Biochemist: The target is the thiamine biosynthesis protein ThiS from Thermodesulfobacteriota: MQISLNGEKVESERQTLMELILGTGLDPASVVAEVNLKVIRQNSWTKITINEGDDIELLSFVGGG

The starting antibody Fv is: VH: QVQLVQSGAEVKKPGSSVKVSCKASGGTLSSNSSSWVRQAPGQGLEWMGWIDTKLDYENYAQKFQGRVIITADESSNTAYMELNSLKSEDTAVYYCAKKTRKEEIGGMTIGLNAFDIWGQGTMVTVSS VL: DIVLTQTPLSLPVSLGDQASISCRSSQSVESLLGINYLHWYLQKPGQSPKLLIYKVSNRFSGVPDRFSGSGSGTDFTLKISRVEAEDLGVYFCSQGVPGQPTTFGAGTKLELK

Predicted complex (target, then binder):
Amino acid sequence: MQISLNGEKVESERQTLMELILGTGLDPASVVAEVNLKVIRQNSWTKITINEGDDIELLSFVGGG
Amino acid sequence: QVQLVQSGAEVKKPGSSVKVSCKASGGTLSSNSSSWVRQAPGQGLEWMGWIDTKLDYENYAQKFQGRVIITADESSNTAYMELNSLKSEDTAVYYCAKKTRKEEIGGMTIGLNAFDIWGQGTMVTVSS
Amino acid sequence: DIVLTQTPLSLPVSLGDQASISCRSSQSVESLLGINYLHWYLQKPGQSPKLLIYKVSNRFSGVPDRFSGSGSGTDFTLKISRVEAEDLGVYFCSQGVPGQPTTFGAGTKLELK
């Protein structure tokens, strides 16, 4: 299925938001995830299934310290 | 520097279970993830699975699904791998390992996703 | 699962030789972000594996510059420009594609002739 990830079209299997985030290689502790302009809290990432045409924005914070 | 110290060698009978411990020491006491890899005598490396307790997430290699349980106790900074229904082919050295290194790429924090820290290994022998 | 095929399985050398080890993957080792997660580990006799090269070509901390990694697509190579005694052991390629089960090549034993 096709989704938008950070403004780019990508092919994605039907999977949870957690699985999508893990598949990016981003450090989960540094990620803020939005699905269709709504922030999804980390404890809900396993409960959200990615659907055809979803607009997903993953924001990663630099240099935590 | 974080070090991983594993429990001692074990001799087990077929059909029994083993639980190997892996304690992180010498640095950050928090351990959010734990991976396990085994190596049969004279053989290569075989990934068994991993957990991340902060994410409340786990994944096991299909070969071990239903027989392996990986857990962690954050208060003691110790992870455990339990392998049930042991067979002679489970004779191996069992390693715990961690992926701790990260890089900043294009304003993003990305893990190396490589095992940069390994325990010393625990020999488990399964024989009658 | 992504299968990694290493060649050769045994590589006899003299000290000072150049050594080259190949790893071929059955499919792409790229993440969703286009990063290749092909790694190399060295296991010296009686020791745990240690990370040597990560993400194709990057030397891990403390790894001498005589080690270099290269490759693209599904074909990857580890080279040692001048083998030293401390380099002897078994080299494993591994893929760490995020979200995928980790797999390892069968290993290449670098040993003295």

Where does it sit?

Structural biologist: Mainly on the target's stretch from M18 to P28, and on S60 to V62. I number each chain sequentially, with H: for heavy, L: for light and no prefix for the target. The structures and binding effects are all computed, so they may be mistaken.

H:W50, H:L55 and H:Y57 cover the patch around M18 and L22. CDR-H3 forms backbone hydrogen bonds with G25 and D27, adds a salt bridge from H:K102 to D27, and reaches V62. The light chain lies against G23 through L26.

Biochemist: What does H:L55W do?

Structural biologist: Predicted affinity decreases sharply. This CDR-H2 leucine rests against M18, P28 and Q42, and with tryptophan the mutant has no reliable pose. The indole may be too bulky for that space. The starting design remains the current lead.

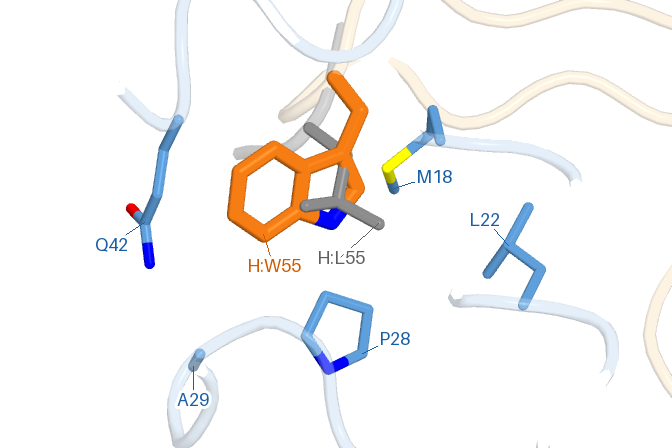
H:L55W near M18, P28 and Q42, with the old side chain gray, the new one orange and target residues blue. Throughout, dashed lines are the polar contacts of just the one model drawn; the description keeps to bonds found in a majority of the models.

Biochemist: And H:I110Q + L:Q100K?

Structural biologist: Predicted affinity increases, so both are carried forward. In CDR-H3, isoleucine only grazed G25, L26 and D27, whereas glutamine settles against L26. L:100, in CDR-L3, has no lasting target contact with either residue. Elsewhere, L:L32 gains packing on L20 and a backbone hydrogen bond with G23. Since the substitutions come together, neither can be credited alone.

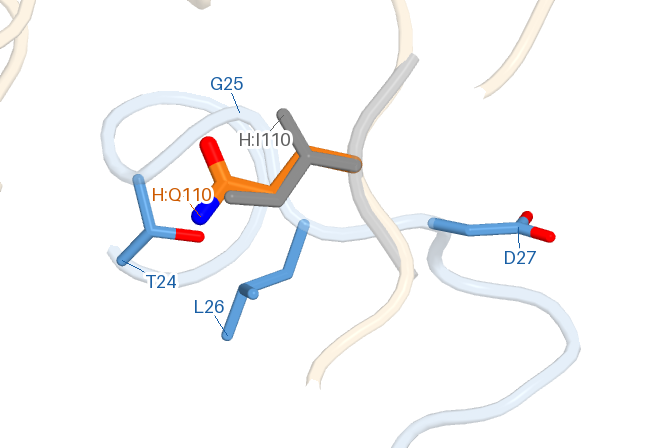
H:I110Q beside G25, L26 and D27.

Biochemist: How about H:Y57D + L:L32V?

Structural biologist: There is a large decrease in predicted affinity, and we keep the current lead. H:Y57 lay across M18, E19 and L22, while L:L32 in CDR-L1 touched L20, G23 and T24. The mutant cannot be placed with confidence. Both side chains shrink, and aspartate could repel E19, but this pair cannot tell us which matters.

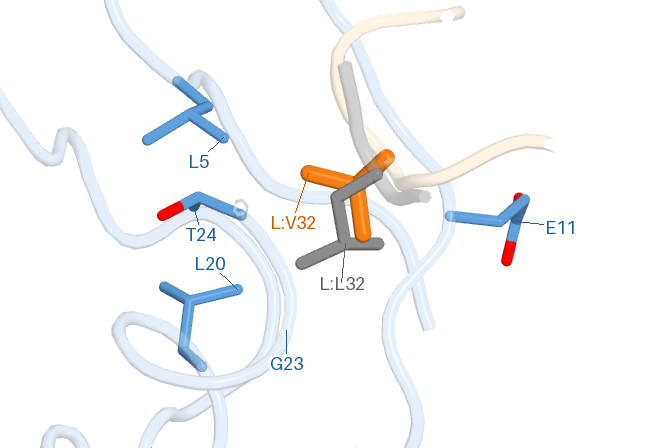
L:L32V near L20, G23 and T24.

Biochemist: What happens with H:Q110M?

Structural biologist: It increases predicted affinity and becomes the current lead. Methionine keeps the L26 contact and adds G25. Like glutamine, it is unbranched near the backbone, but its nonpolar end probably suits the leucine surface better than an amide does.

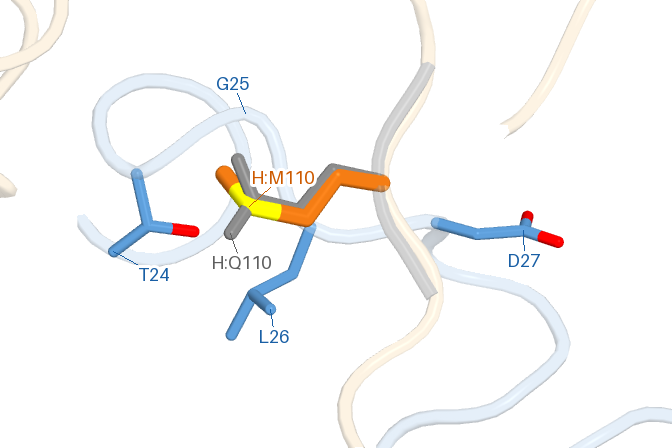
H:Q110M next to G25 and L26.

Biochemist: What about L:L32K?

Structural biologist: Predicted affinity decreases, so leucine stays. Lysine still reaches L20 and G23, but loses T24 and the backbone hydrogen bond with G23. It also brings a charge beside nonpolar L20 without forming a salt bridge, which may be costly.

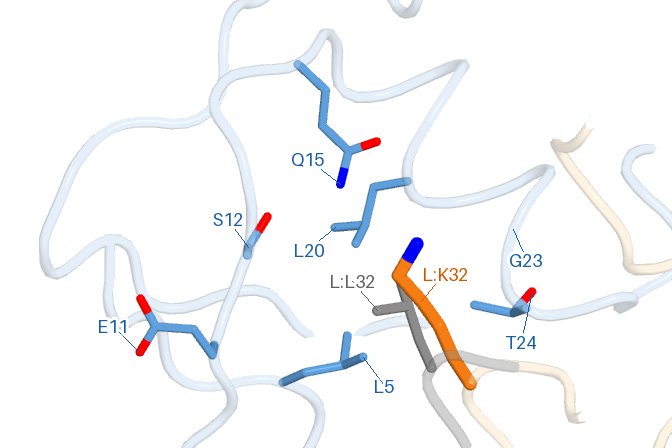
L:L32K among L20, G23 and T24.

Biochemist: And L:L32F?

Structural biologist: That also decreases predicted affinity. The ring touches G23 and T24 and reaches the target's L5, but gives up L20 and the same hydrogen bond. Being hydrophobic is evidently not enough. I infer that leucine's shape lets it pack while holding the backbones together, and we retain it.

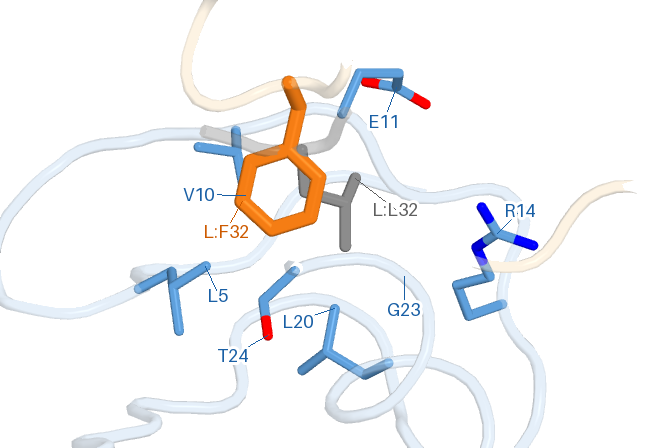
L:L32F with the target's L5, L20, G23 and T24.

Biochemist: How does H:Y57N fare?

Structural biologist: Predicted affinity decreases steeply, and the current lead stands. Tyrosine covered M18 and L22, and with asparagine no dependable pose emerges. This substitution is isolated and uncharged, so losing the ring's broad surface looks damaging even without charge repulsion.

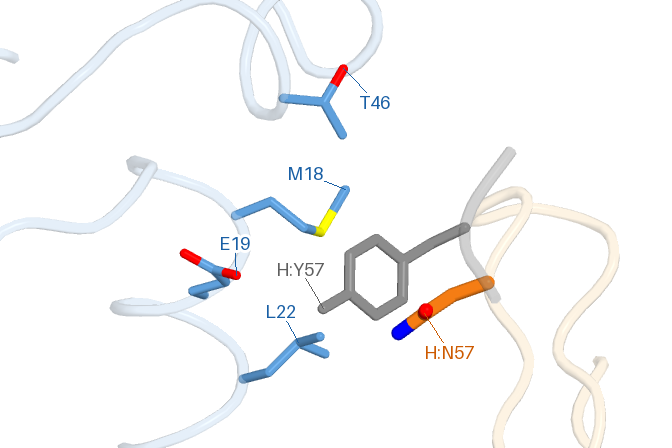
H:Y57N near M18, E19 and L22.

Biochemist: What does L:P98R give?

Structural biologist: A large decrease in predicted affinity, so it is dropped. This CDR-L3 proline sits against G23 and G25, and its backbone accepts a hydrogen bond from R14. The mutant's placement is uncertain. A long, positive side chain may crowd the site or repel R14.

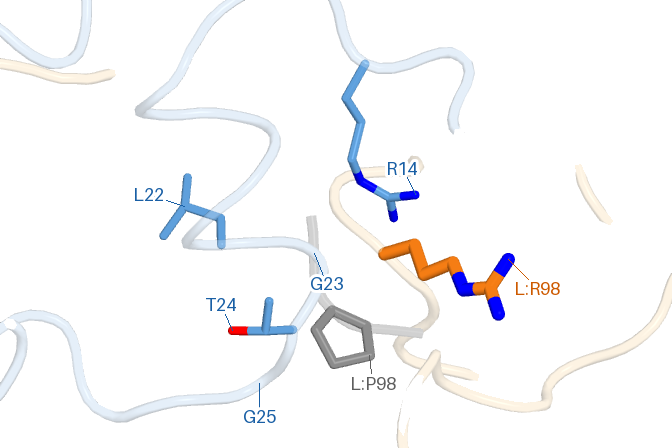
L:P98R laid onto the earlier design's pose, near R14, G23 and G25.

Biochemist: And H:G107F?

Structural biologist: Predicted affinity decreases, and glycine stays. It only brushed S60 and V62, while phenylalanine packs against V62, so the contacts don't explain the loss. Perhaps CDR-H3 needs glycine's backbone freedom here.

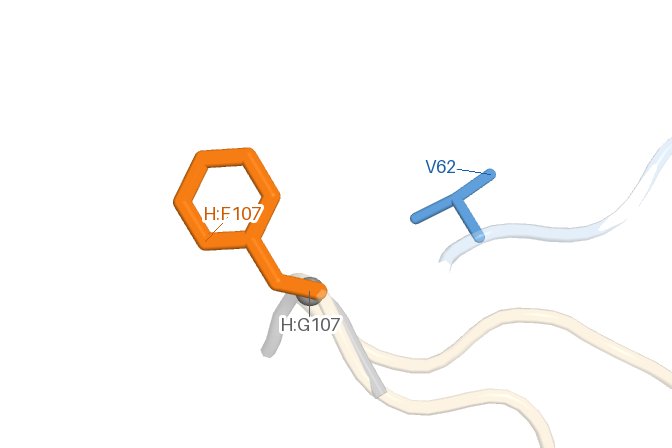
H:G107F beside V62.

Biochemist: What about H:L55V?

Structural biologist: It brings a marked decrease in predicted affinity and is not kept. Valine still touches M18, P28 and Q42, while H:K54 gains A29 and H:E104 loses V62. Those changes hardly account for so large a drop. With tryptophan also disfavored, I suspect a close requirement for leucine's size and shape.

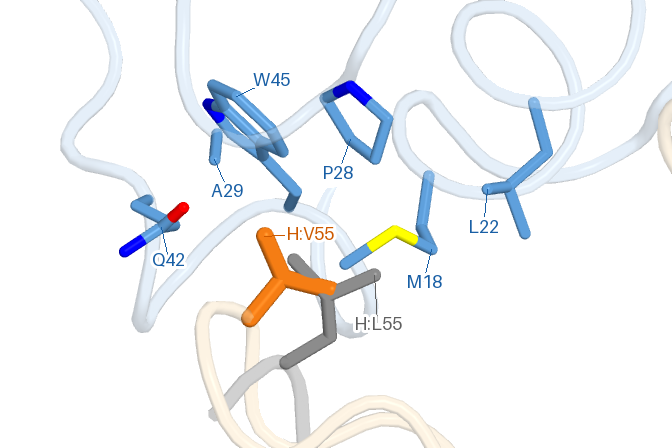
H:L55V against M18, P28 and Q42.

Biochemist: How does L:P98D do?

Structural biologist: Predicted affinity increases, making this the current lead. Aspartate keeps the backbone hydrogen bond to R14 and packs on L22 in place of G23 and G25. Elsewhere, H:Y57 gains a hydrogen bond to E19, H:N113 gains one to the G25 backbone, and L:S31 meets T24. A negative charge near R14 would fit the contrast with arginine, although no salt bridge appears. The interface may also simply settle better.

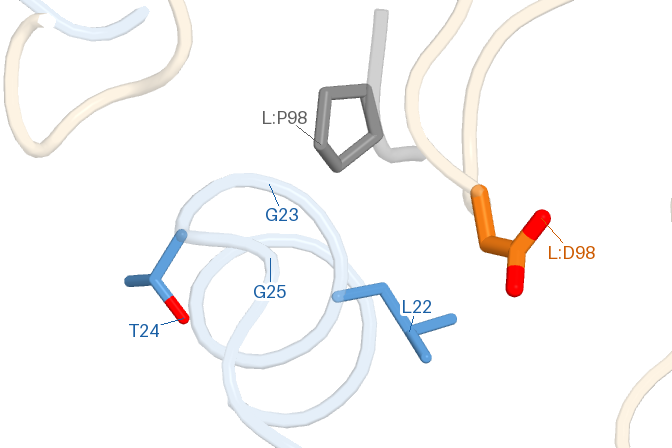
L:P98D near L22, G23 and G25.

Biochemist: And next door, L:G99E?

Structural biologist: Here predicted affinity decreases, so we keep glycine, which only skimmed R14 and L22. Glutamate forms a salt bridge with R14, packs on E19 and L22, and hydrogen-bonds to the G23 backbone. L:L32 also reaches R14. However, H:Y57 loses its hold on E19, and L:D98 loses its bond to R14. The new interactions seem to displace more useful ones, and bringing an acid against E19 may add to the cost.

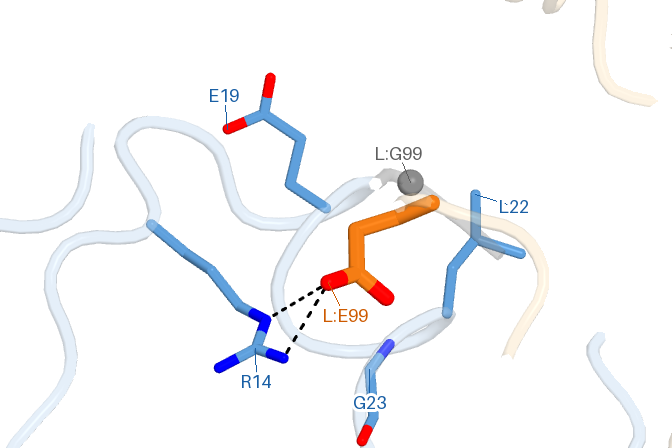
L:G99E among R14, E19, L22 and G23.

Biochemist: What does H:T109L change?

Structural biologist: Predicted affinity is essentially unchanged, and the current lead keeps threonine. Both residues pack on D27 and use their backbone to hydrogen-bond with D27 and S60. Leucine loses the hydroxyl's bond to the F61 backbone but gains packing on S30. Either the trade is even, or the backbone does most of the work.

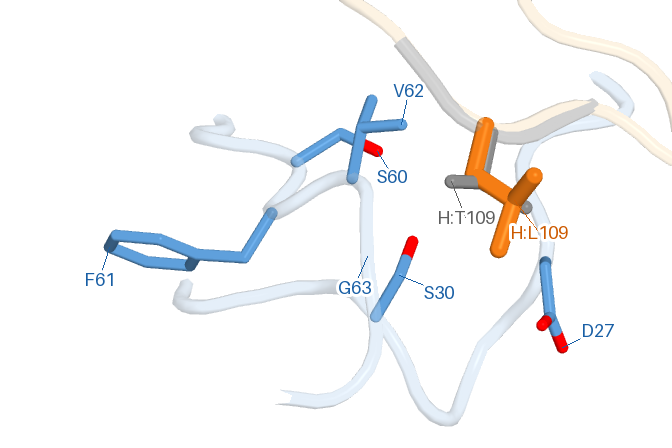
H:T109L with D27, S30, S60 and F61.

Biochemist: How about H:Y57P?

Structural biologist: Predicted affinity decreases greatly, so tyrosine stays. In the current lead it packs on M18, E19 and L22 and hydrogen-bonds to E19, and the proline mutant has no convincing pose. Proline may distort the backbone, but what it shares with aspartate and asparagine is the lack of a large aromatic ring.

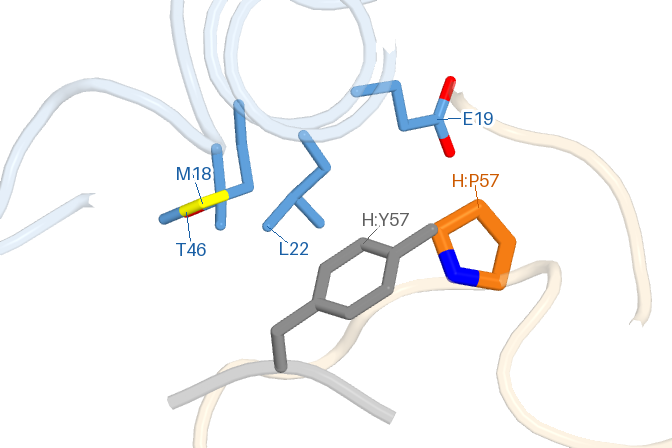
H:Y57P laid onto the earlier design's pose, near M18, E19 and L22.

Biochemist: What happens with H:N113G?

Structural biologist: We get an increase in predicted affinity and a new current lead. Asparagine's hydrogen bond to the G25 backbone disappears, and glycine makes no persistent target contact. L:S31 leaves T24, while H:E104 gains a hydrogen bond to the G63 backbone. The contacts alone don't settle why this helps, though glycine may let CDR-H3 sit more comfortably.

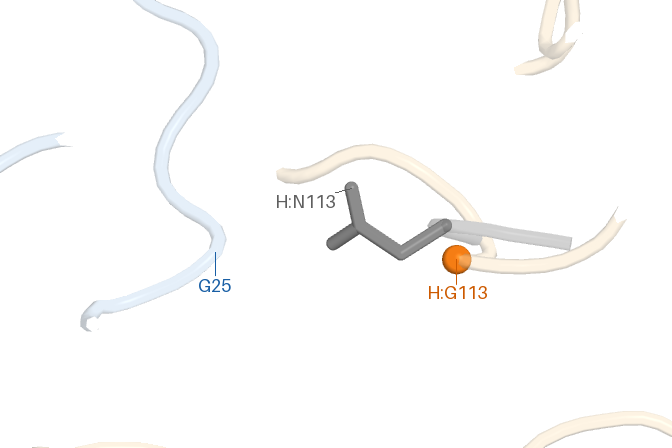
H:N113G near G25.

Biochemist: And L:Y37F + L:K100L?

Structural biologist: Predicted affinity decreases substantially, and neither is kept. In CDR-L1, tyrosine only grazed T24 and G25, whereas phenylalanine packs on G25. L:K100, which now lies against R14 despite their like charges, gives way to a leucine on L22. H:Y57 gains T46, L:S31 gains T24 and L:L32 gains the target's L5. But H:Y57 loses E19, and H:E104 loses its bond to G63. Those losses may outweigh the added packing, though I cannot separate the two substitutions.

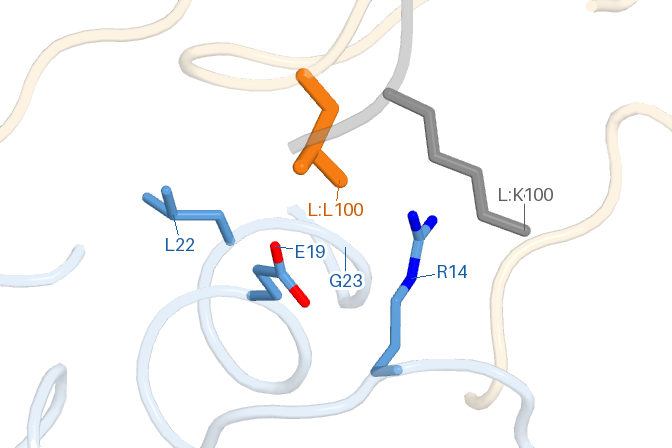
L:K100L near R14, E19 and L22.

Biochemist: Which design comes out best overall?

Structural biologist: The one carrying H:I110M + H:N113G + L:P98D + L:Q100K. Its predicted affinity is far higher than the starting design's, and its interface is modelled with confidence.

Its sequence is: VH: QVQLVQSGAEVKKPGSSVKVSCKASGGTLSSNSSSWVRQAPGQGLEWMGWIDTKLDYENYAQKFQGRVIITADESSNTAYMELNSLKSEDTAVYYCAKKTRKEEIGGMTMGLGAFDIWGQGTMVTVSS VL: DIVLTQTPLSLPVSLGDQASISCRSSQSVESLLGINYLHWYLQKPGQSPKLLIYKVSNRFSGVPDRFSGSGSGTDFTLKISRVEAEDLGVYFCSQGVDGKPTTFGAGTKLELK

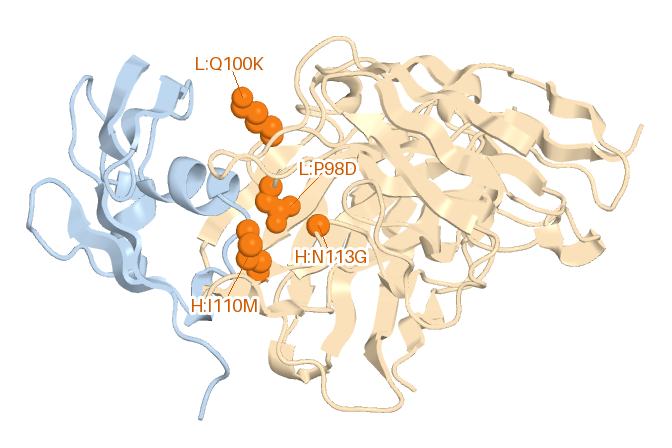
The whole final complex, with the target pale blue, the binder pale orange and side chains that differ from the start as orange spheres.

Biochemist: So what does this target want from a binder?

Structural biologist: The predictions favor well-fitted hydrophobic side chains along the M18 to P28 stretch. That means leucine at H:55 against M18, P28 and Q42, tyrosine at H:57 across M18, E19 and L22, leucine at L:32 against L20, G23 and T24, and methionine at H:110 on G25 and L26. H:W50, H:M108 and L:L33 add packing, and H:K102 pairs with D27, though none of these is varied here.

They also favor preserving the backbone hydrogen bonds from L:32 to G23, H:111 to G25 and H:109 to D27, with either threonine or leucine at H:109. Aspartate suits L:98 near R14, and glycine is preferred at H:107, H:113 and L:99.

They argue against resizing H:55, removing the ring at H:57, putting lysine or phenylalanine at L:32, or placing arginine at L:98. A new contact, even a salt bridge, can lower predicted affinity when it disturbs those already in place.